# Tuning a nanobody against CzrA

The starting design is a nanobody (VHH) modelled against a largely helical patch of the bacterial transcriptional repressor CzrA.

Target sequence: MTQGPERHAIPSDDALALVADRFRALADPLRLRLLRELMDGERSVQELVSRTGILQPSVSKHLAVLRAEGIVLRRPRGASVFYSIADPSVLELCEIVCRGLERRLSGHLEALSRPATRRSARR

Starting design: QVQLQESGGGLVQPGGSLRLSCAASGLTISYYWASWYRQAPGKERELVATTSQSGSLIQYADSVKGRFTISRDNAKNTVSLQMNSLKPEDTAVYYCNLHSAFLPGGGNYWGQGTQVTVSS

The two are predicted to dock like this:
Amino acid sequence: MTQGPERHAIPSDDALALVADRFRALADPLRLRLLRELMDGERSVQELVSRTGILQPSVSKHLAVLRAEGIVLRRPRGASVFYSIADPSVLELCEIVCRGLERRLSGHLEALSRPATRRSARR
Amino acid sequence: QVQLQESGGGLVQPGGSLRLSCAASGLTISYYWASWYRQAPGKERELVATTSQSGSLIQYADSVKGRFTISRDNAKNTVSLQMNSLKPEDTAVYYCNLHSAFLPGGGNYWGQGTQVTVSS
């Protein structure tokens, strides 16, 4: 990989790959559920298993994916391991996507609910 | 236990100013959009101002643009509403709200409200 000079304002392909990796880490319903549970504060792996119903090997695997991208922080404490949100900006990203999806789905529901035009009802 | 406590309401003359504050406990405010709503007697609750988790996205009701400023202090776990050039039609109970479209049921948390009365 070659380093571009400082004068290059256009994002490199390497920067896009890093951005894509962060989106990949969020592109899983189970990982999104784990993030939801961490919004109430730091939780142990056992607490996440209990609250989500996701089996412990899967919880640990998904947390490792999130941790690799700096989204969560792992903190060993005695015999337990705790996780917390390390980068709250991912929650703002999730919020924007959810709000956009809500607007899109509401528009589709309204269009499908719109009554037939009066022209088709004549005669 | 999640609690939102508004403060700063009161009686003020037209043209005056008030600063509302909302202190959150039992949750981390930086995870939520924060909003102020108001409800006048006999009217439906309406959105006044809202701000995203970082404060990078802010929206105001048309009736308050240029007069009201929403802000958040995530380190102090508080949200504020600076209200300037107050008018009688701003008279209402003002509610702090924390919301997340990412949570099922919206994660809606509401304060109990603080009365603002603008009267000569």
């Amino acid at each position: 990989m070659t380093q571009g000079p400082e004068r290059h304002a256009i994002p490199s392909d390497d920067a896009l790959a890093l951005v894509a990796d962060r989106f990949r880490a969020l592109a899983d319903p189970l990982r999104l559920r784990l993030l939801r549970e961490l919004m109430d504060g730091e939780r142990s792996v056992q607490e996440l298993v209990s609250r989500t119903g996701i089996l412990q090997p899967s919880v640990s695997k998904h947390l490792a994916v999130l941790r690799a991208e700096g989204i969560v922080l792992r903190r060993p404490r005695g015999a337990s391991v705790f996780y917390s949100i390390a980068d709250p900006s991912v929650l703002e990203l999730c919020e924007i996507v959810c709000r956009g999806l809500e607007r899109r789905l509401s528009g589709h529901l309204e269009a499908l609910s719109r009554p037939a035009t009066r022209r088709s009802a004549r005669r | 236990q999640v609690q939102l406590q508004e403060s700063g309401g009161g009686l003020v003359q037209p043209g005056g100013s008030l600063r509302l504050s909302c202190a959150a406990s039992g949750l981390t405010i930086s995870y939520y959009w924060a909003s102020w709503y108001r409800q006048a007697p006999g009217k439906e609750r309406e959105l006044v101002a809202t701000t995203s988790q970082s404060g990078s996205l802010i929206q105001y009701a048309d009736s308050v643009k240029g007069r009201f400023t929403i802000s958040r202090d995530n380190a102090k776990n508080t949200v504020s509403l600076q209200m300037n050039s107050l008018k009688p039609e701003d008279t209402a109970v003002y509610y702090c709200n924390l919301h997340s479209a990412f949570l099922p049921g919206g994660g809606n948390y509401w304060g109990q409200g603080t009365q603002v009365t603008v009267s000569s």

Residues are numbered sequentially along each chain, without an antibody numbering scheme. All structures and outcomes here are computed from models of the interface, not measured.

The binder's CDR1 rests on target M39 and nearby nonpolar residues, while CDR2 hydrogen-bonds to target E92. CDR3 bonds to target R36, E95 and R99 and sets its F102 against a hydrophobic surface. Each trial mutates the incumbent, the best design so far.

## Trial 1: S54R

Q: Binder S54, in CDR2, hydrogen-bonds to target E92 through both side chain and backbone. Were the binder to carry S54R, how would it be expected to fare?

A: Likely worse than the incumbent, which stays. No reliable pose emerges. Arginine might seem a natural partner for glutamate, but its long, charged side chain may fit this spot poorly.

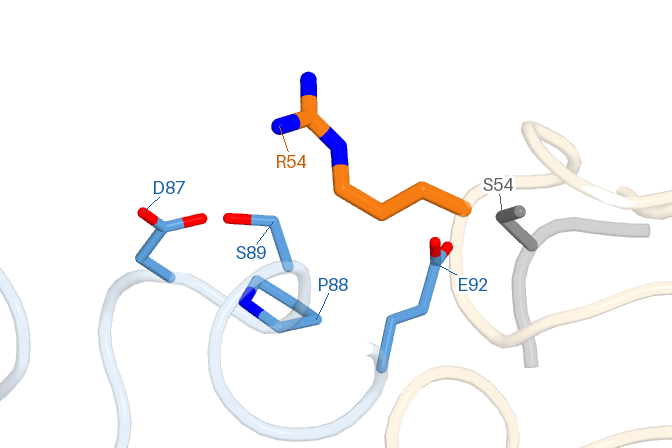
S54R near target D87, P88, S89 and E92, with the old side chain gray, the new one orange and target residues blue. Throughout, dashed lines are the polar contacts of just the one model drawn; the description keeps to bonds found in a majority of the models.

## Trial 2: S100H

Q: Binder S100, in CDR3, hydrogen-bonds to target E95. Can S100H be regarded as beneficial for predicted binding?

A: No, it is predicted to be highly detrimental, and is dropped. The complex cannot be placed with confidence, perhaps because a ring is too bulky where serine fits.

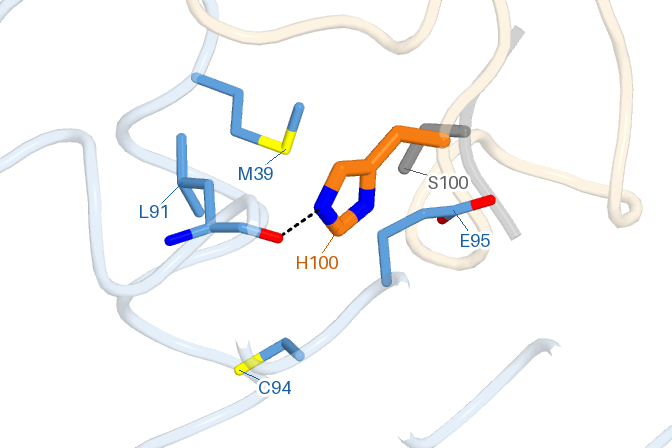
S100H with target M39, L91, C94 and E95.

## Trial 3: S54I

Q: Binder S54 still hydrogen-bonds to target E92. Does S54I make this a weaker binder in the prediction?

A: Not weaker; predicted stronger, in fact, and S54I enters the incumbent. Isoleucine keeps the backbone bond to E92 and packs against target P88, S89 and E92. This nonpolar contact probably outweighs the lost hydroxyl. Binder Y31 also gives up touching target P88 and gains a hydrogen bond to the backbone of target I85.

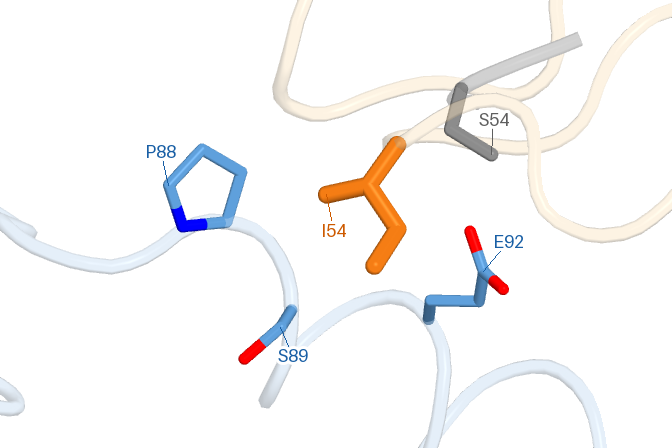
S54I with target P88, S89 and E92.

## Trial 4: L103F

Q: Binder L103, in CDR3, lies against target R36 and M39. With L103F, how would the design be expected to fare?

A: Likely worse, so leucine stays. Phenylalanine only grazes R36 and leaves M39, suggesting that the rigid ring cannot settle where leucine does.

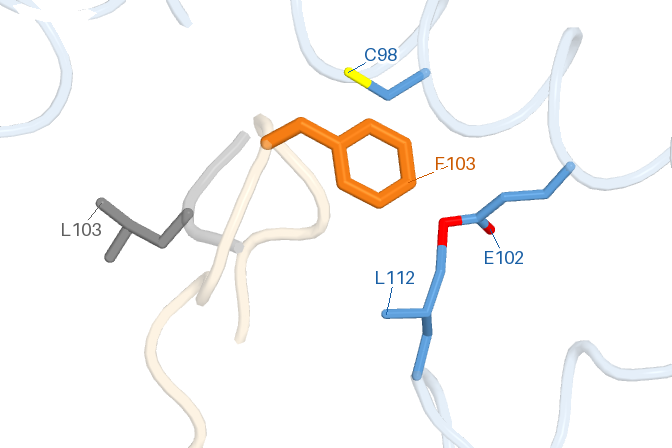
L103F with target C98, E102 and L112, the old binder laid onto the new pose.

## Trial 5: A101R

Q: Binder A101, in CDR3, bonds to target E95 through its backbone. Can A101R be counted a benefit?

A: No, it is predicted to be inconsequential, and is not kept. Arginine retains the bond, packs along target E95, R99 and E102, and forms a salt bridge with E102. Repulsion from the similarly charged R99 may cancel the gain.

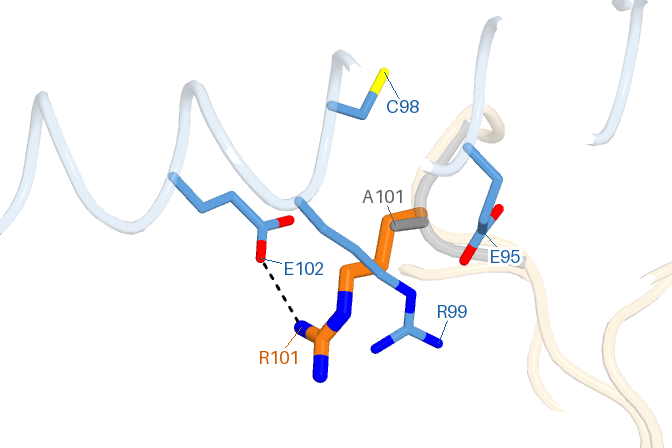
A101R with target E95, C98, R99 and E102.

## Trial 6: A101Y

Q: Starting again from binder A101 and its backbone bond to target E95, does A101Y weaken predicted binding?

A: Yes, it is modelled as weaker, and the incumbent stands. Tyrosine covers the same target residues as arginine but offers no salt bridge. Binder H99 also loses its hydrogen bond to target R99, which may contribute.

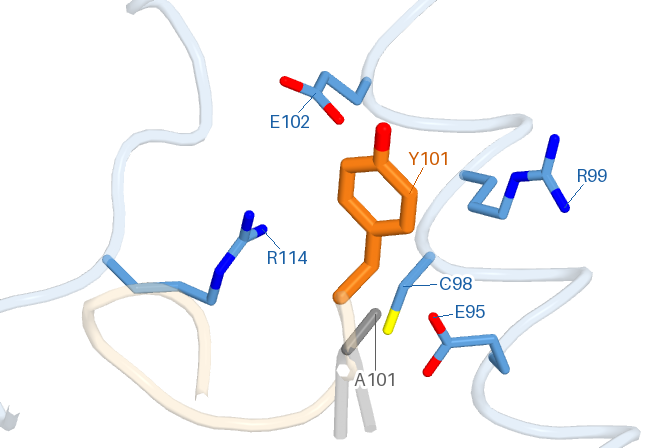
A101Y with target E95, C98, R99, E102 and R114.

## Trial 7: G55A

Q: Binder G55, in CDR2, only brushes target E92. Were the binder to carry G55A, how would it fare?

A: Likely on par with the incumbent, so glycine stays. Alanine is just as peripheral, and its methyl group apparently finds nothing to grip.

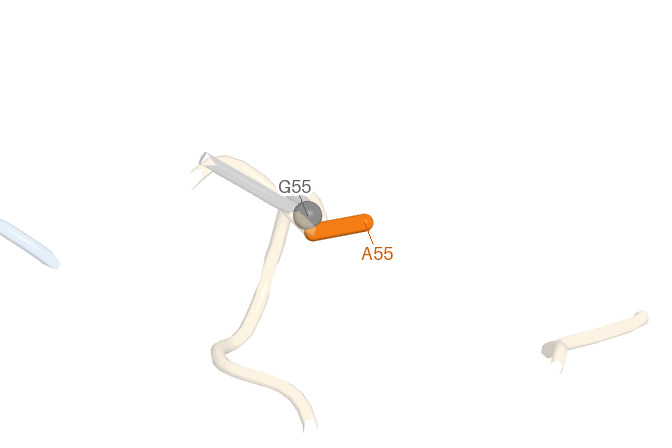
G55A, with no target residue near enough to draw.

## Trial 8: P104W

Q: Binder P104, in CDR3, rests on target R36. Can P104W be regarded as beneficial?

A: Yes, it is predicted to help, and is carried forward. The pose shifts, and tryptophan lies against target L32, L35, M39, C94 and C98. Binder F102 relinquishes target L32 and L35, binder L103 reaches target C98 and L101, and binder S100 loses its bond to target E95. Covering hydrophobic surface with a large ring plausibly pays for these losses.

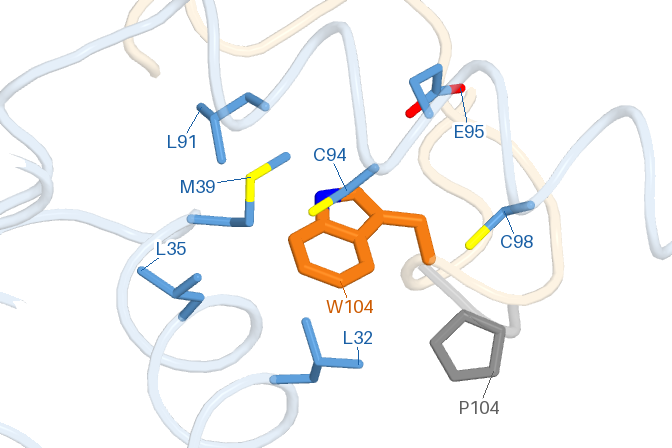
P104W with target L32, L35, M39, L91, C94, E95 and C98, the old binder laid onto the new pose.

## Trial 9: W33K+A101R

Q: Binder W33, in CDR1, packs against target E95 and R99. Binder A101 bonds to E95 through its backbone and touches target C98. Is W33K+A101R expected to give a weaker binder?

A: No, it is predicted to be stronger, and both mutations join the incumbent. R101 forms a salt bridge with target E102, while K33 gives up the packing and sits near the like charge of R99. The pose shifts again: binder Q53 bonds to target E95, and binder F102 settles on target L35 and R36.

Neither mutation can take the credit. W33K is untested alone, and A101R made little difference in an earlier background.

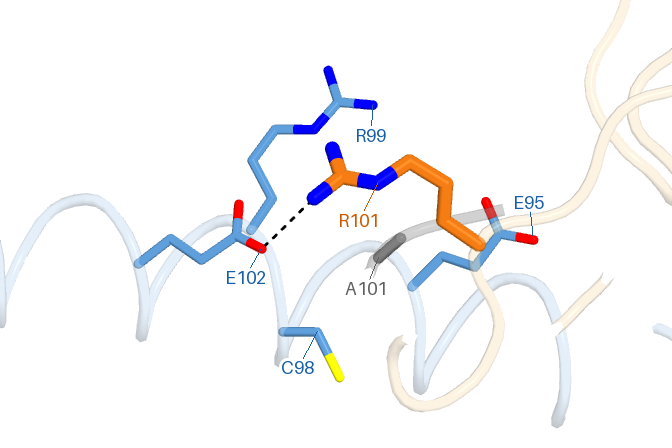
A101R with target E95, C98, R99 and E102.

## Trial 10: F102L

Q: Binder F102, in CDR3, now touches target L35, R36, M39, L91 and C94. How would a design with F102L be expected to fare?

A: Likely worse, so phenylalanine stays. In a shifted pose, leucine leaves that surface and makes only a backbone hydrogen bond to target E102. Binder L103 also loses target L32 and R36. The lost packing is a tempting explanation, though the rearrangement makes it uncertain.

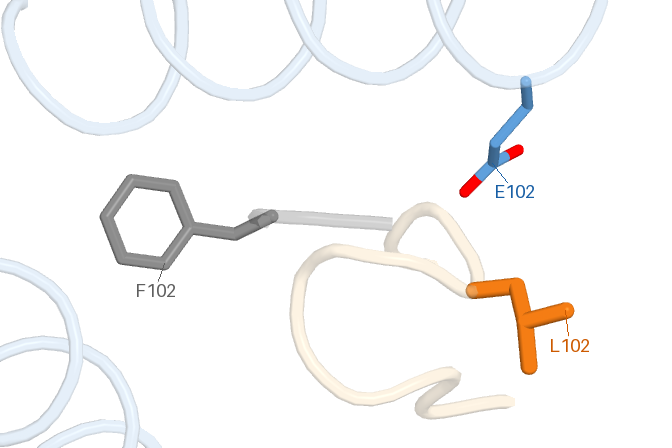
F102L with target E102, the old binder laid onto the new pose.

## Trial 11: F102N

Q: Binder F102 still occupies that hydrophobic surface. Can F102N be considered beneficial?

A: No, its predicted effect is negligible, and it is not adopted. The pose moves and asparagine makes no lasting contact, while binder L103 reaches target C94 and binder R101 leans on target R99. The contacts do not explain why asparagine is tolerated when leucine is not, and lost ring packing alone cannot account for both.

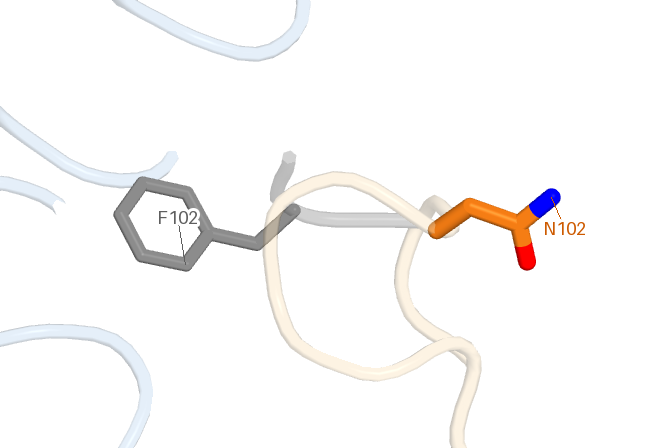
F102N, the old binder laid onto the new pose, with no target residue near enough to draw.

## Trial 12: L57F

Q: Binder L57, in CDR2, now only skims target E92. Does L57F weaken predicted binding?

A: Not weaker, just about equivalent in the model, and leucine stays. The ring finds no stable contact, so this position probably lies outside the working interface.

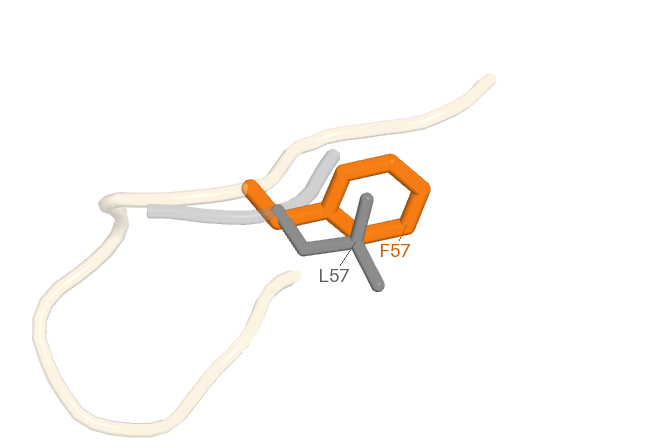
L57F, with no target residue near enough to draw.

## Trial 13: I54V

Q: Binder I54 packs against target P88 and S89, with a backbone bond to target E92. Were it to become valine, how would the design fare?

A: Likely on par with the incumbent, which stays. Valine preserves these contacts, so isoleucine's extra carbon seems dispensable.

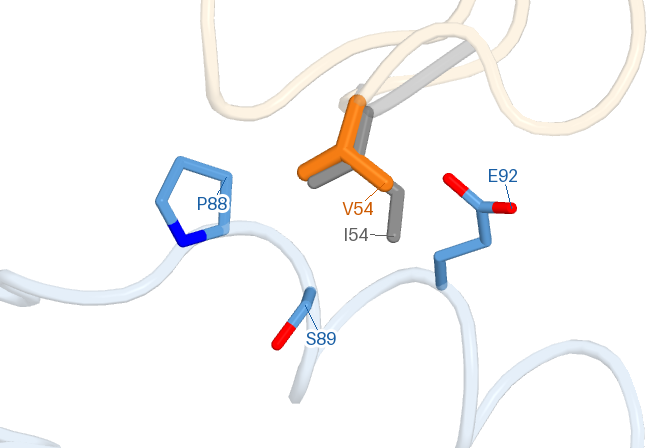
I54V with target P88, S89 and E92.

## Trial 14: Y31V

Q: Binder Y31, in CDR1, lies against target M39, I85 and L91 and hydrogen-bonds to the I85 backbone. Can Y31V be regarded as beneficial?

A: No, it is predicted to be severely detrimental, and is discarded. Valine touches the same residues but loses the hydrogen bond. Tyrosine's hydroxyl and broad ring probably both matter, though this mutation cannot separate them.

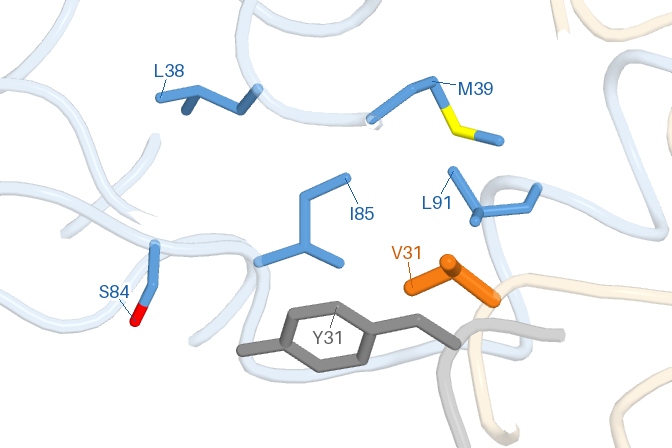
Y31V with target L38, M39, S84, I85 and L91.

## Trial 15: I54L

Q: Binder I54 still rests on target P88 and S89, its backbone bonded to target E92. Does I54L make for a weaker binder in the model?

A: Yes, a far weaker one is predicted, so isoleucine stays. Leucine keeps these contacts and even packs against E92, so contacts do not explain the drop. Shape might: isoleucine and valine branch right beside the backbone, whereas leucine branches farther out.

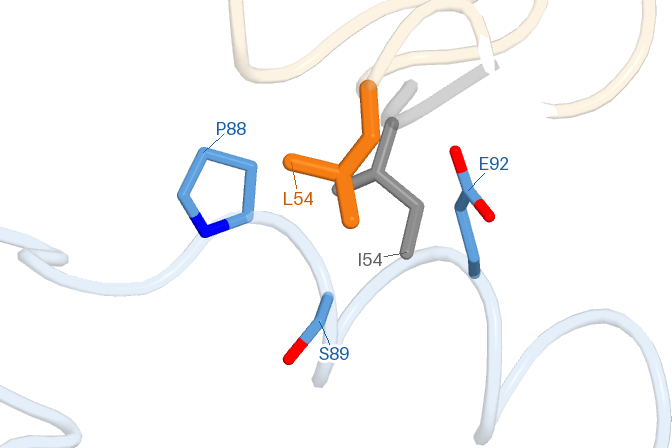
I54L with target P88, S89 and E92.

## What CzrA wants from a binder

The best design carries W33K+S54I+A101R+P104W. It is predicted to bind far better than the start, with moderate confidence in the modelled interface.

Final design: QVQLQESGGGLVQPGGSLRLSCAASGLTISYYKASWYRQAPGKERELVATTSQIGSLIQYADSVKGRFTISRDNAKNTVSLQMNSLKPEDTAVYYCNLHSRFLWGGGNYWGQGTQVTVSS

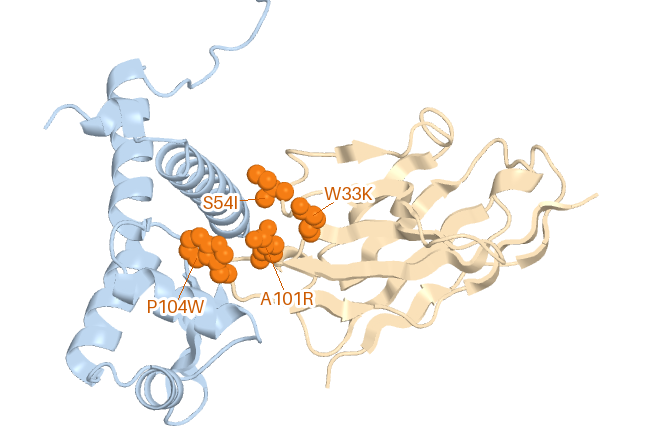
The final complex, with the target pale blue, the binder pale orange and side chains that differ from the start as orange spheres.

In CDR1, the predictions favor tyrosine at binder position 31, reaching target M39 and L91 and the I85 backbone. In CDR2, they favor isoleucine or valine at 54, against target P88 and S89, while binder S52, Q53 and S56 hydrogen-bond to target E92.

In CDR3, they favor a small serine at 100, which again bonds to target E95 in the final model, leucine at 103 and tryptophan at 104. That tryptophan ends up against target C98, L101 and E102, while binder F102 covers the patch around target L35 and M39, although asparagine there fares similarly. Binder R101 pairs with target E102, but shows a predicted benefit only together with K33.

The modest changes tried at binder positions 55 and 57 make little difference. The predictions argue against valine at 31, arginine or leucine at 54, histidine at 100, tyrosine at 101, leucine at 102 and phenylalanine at 103.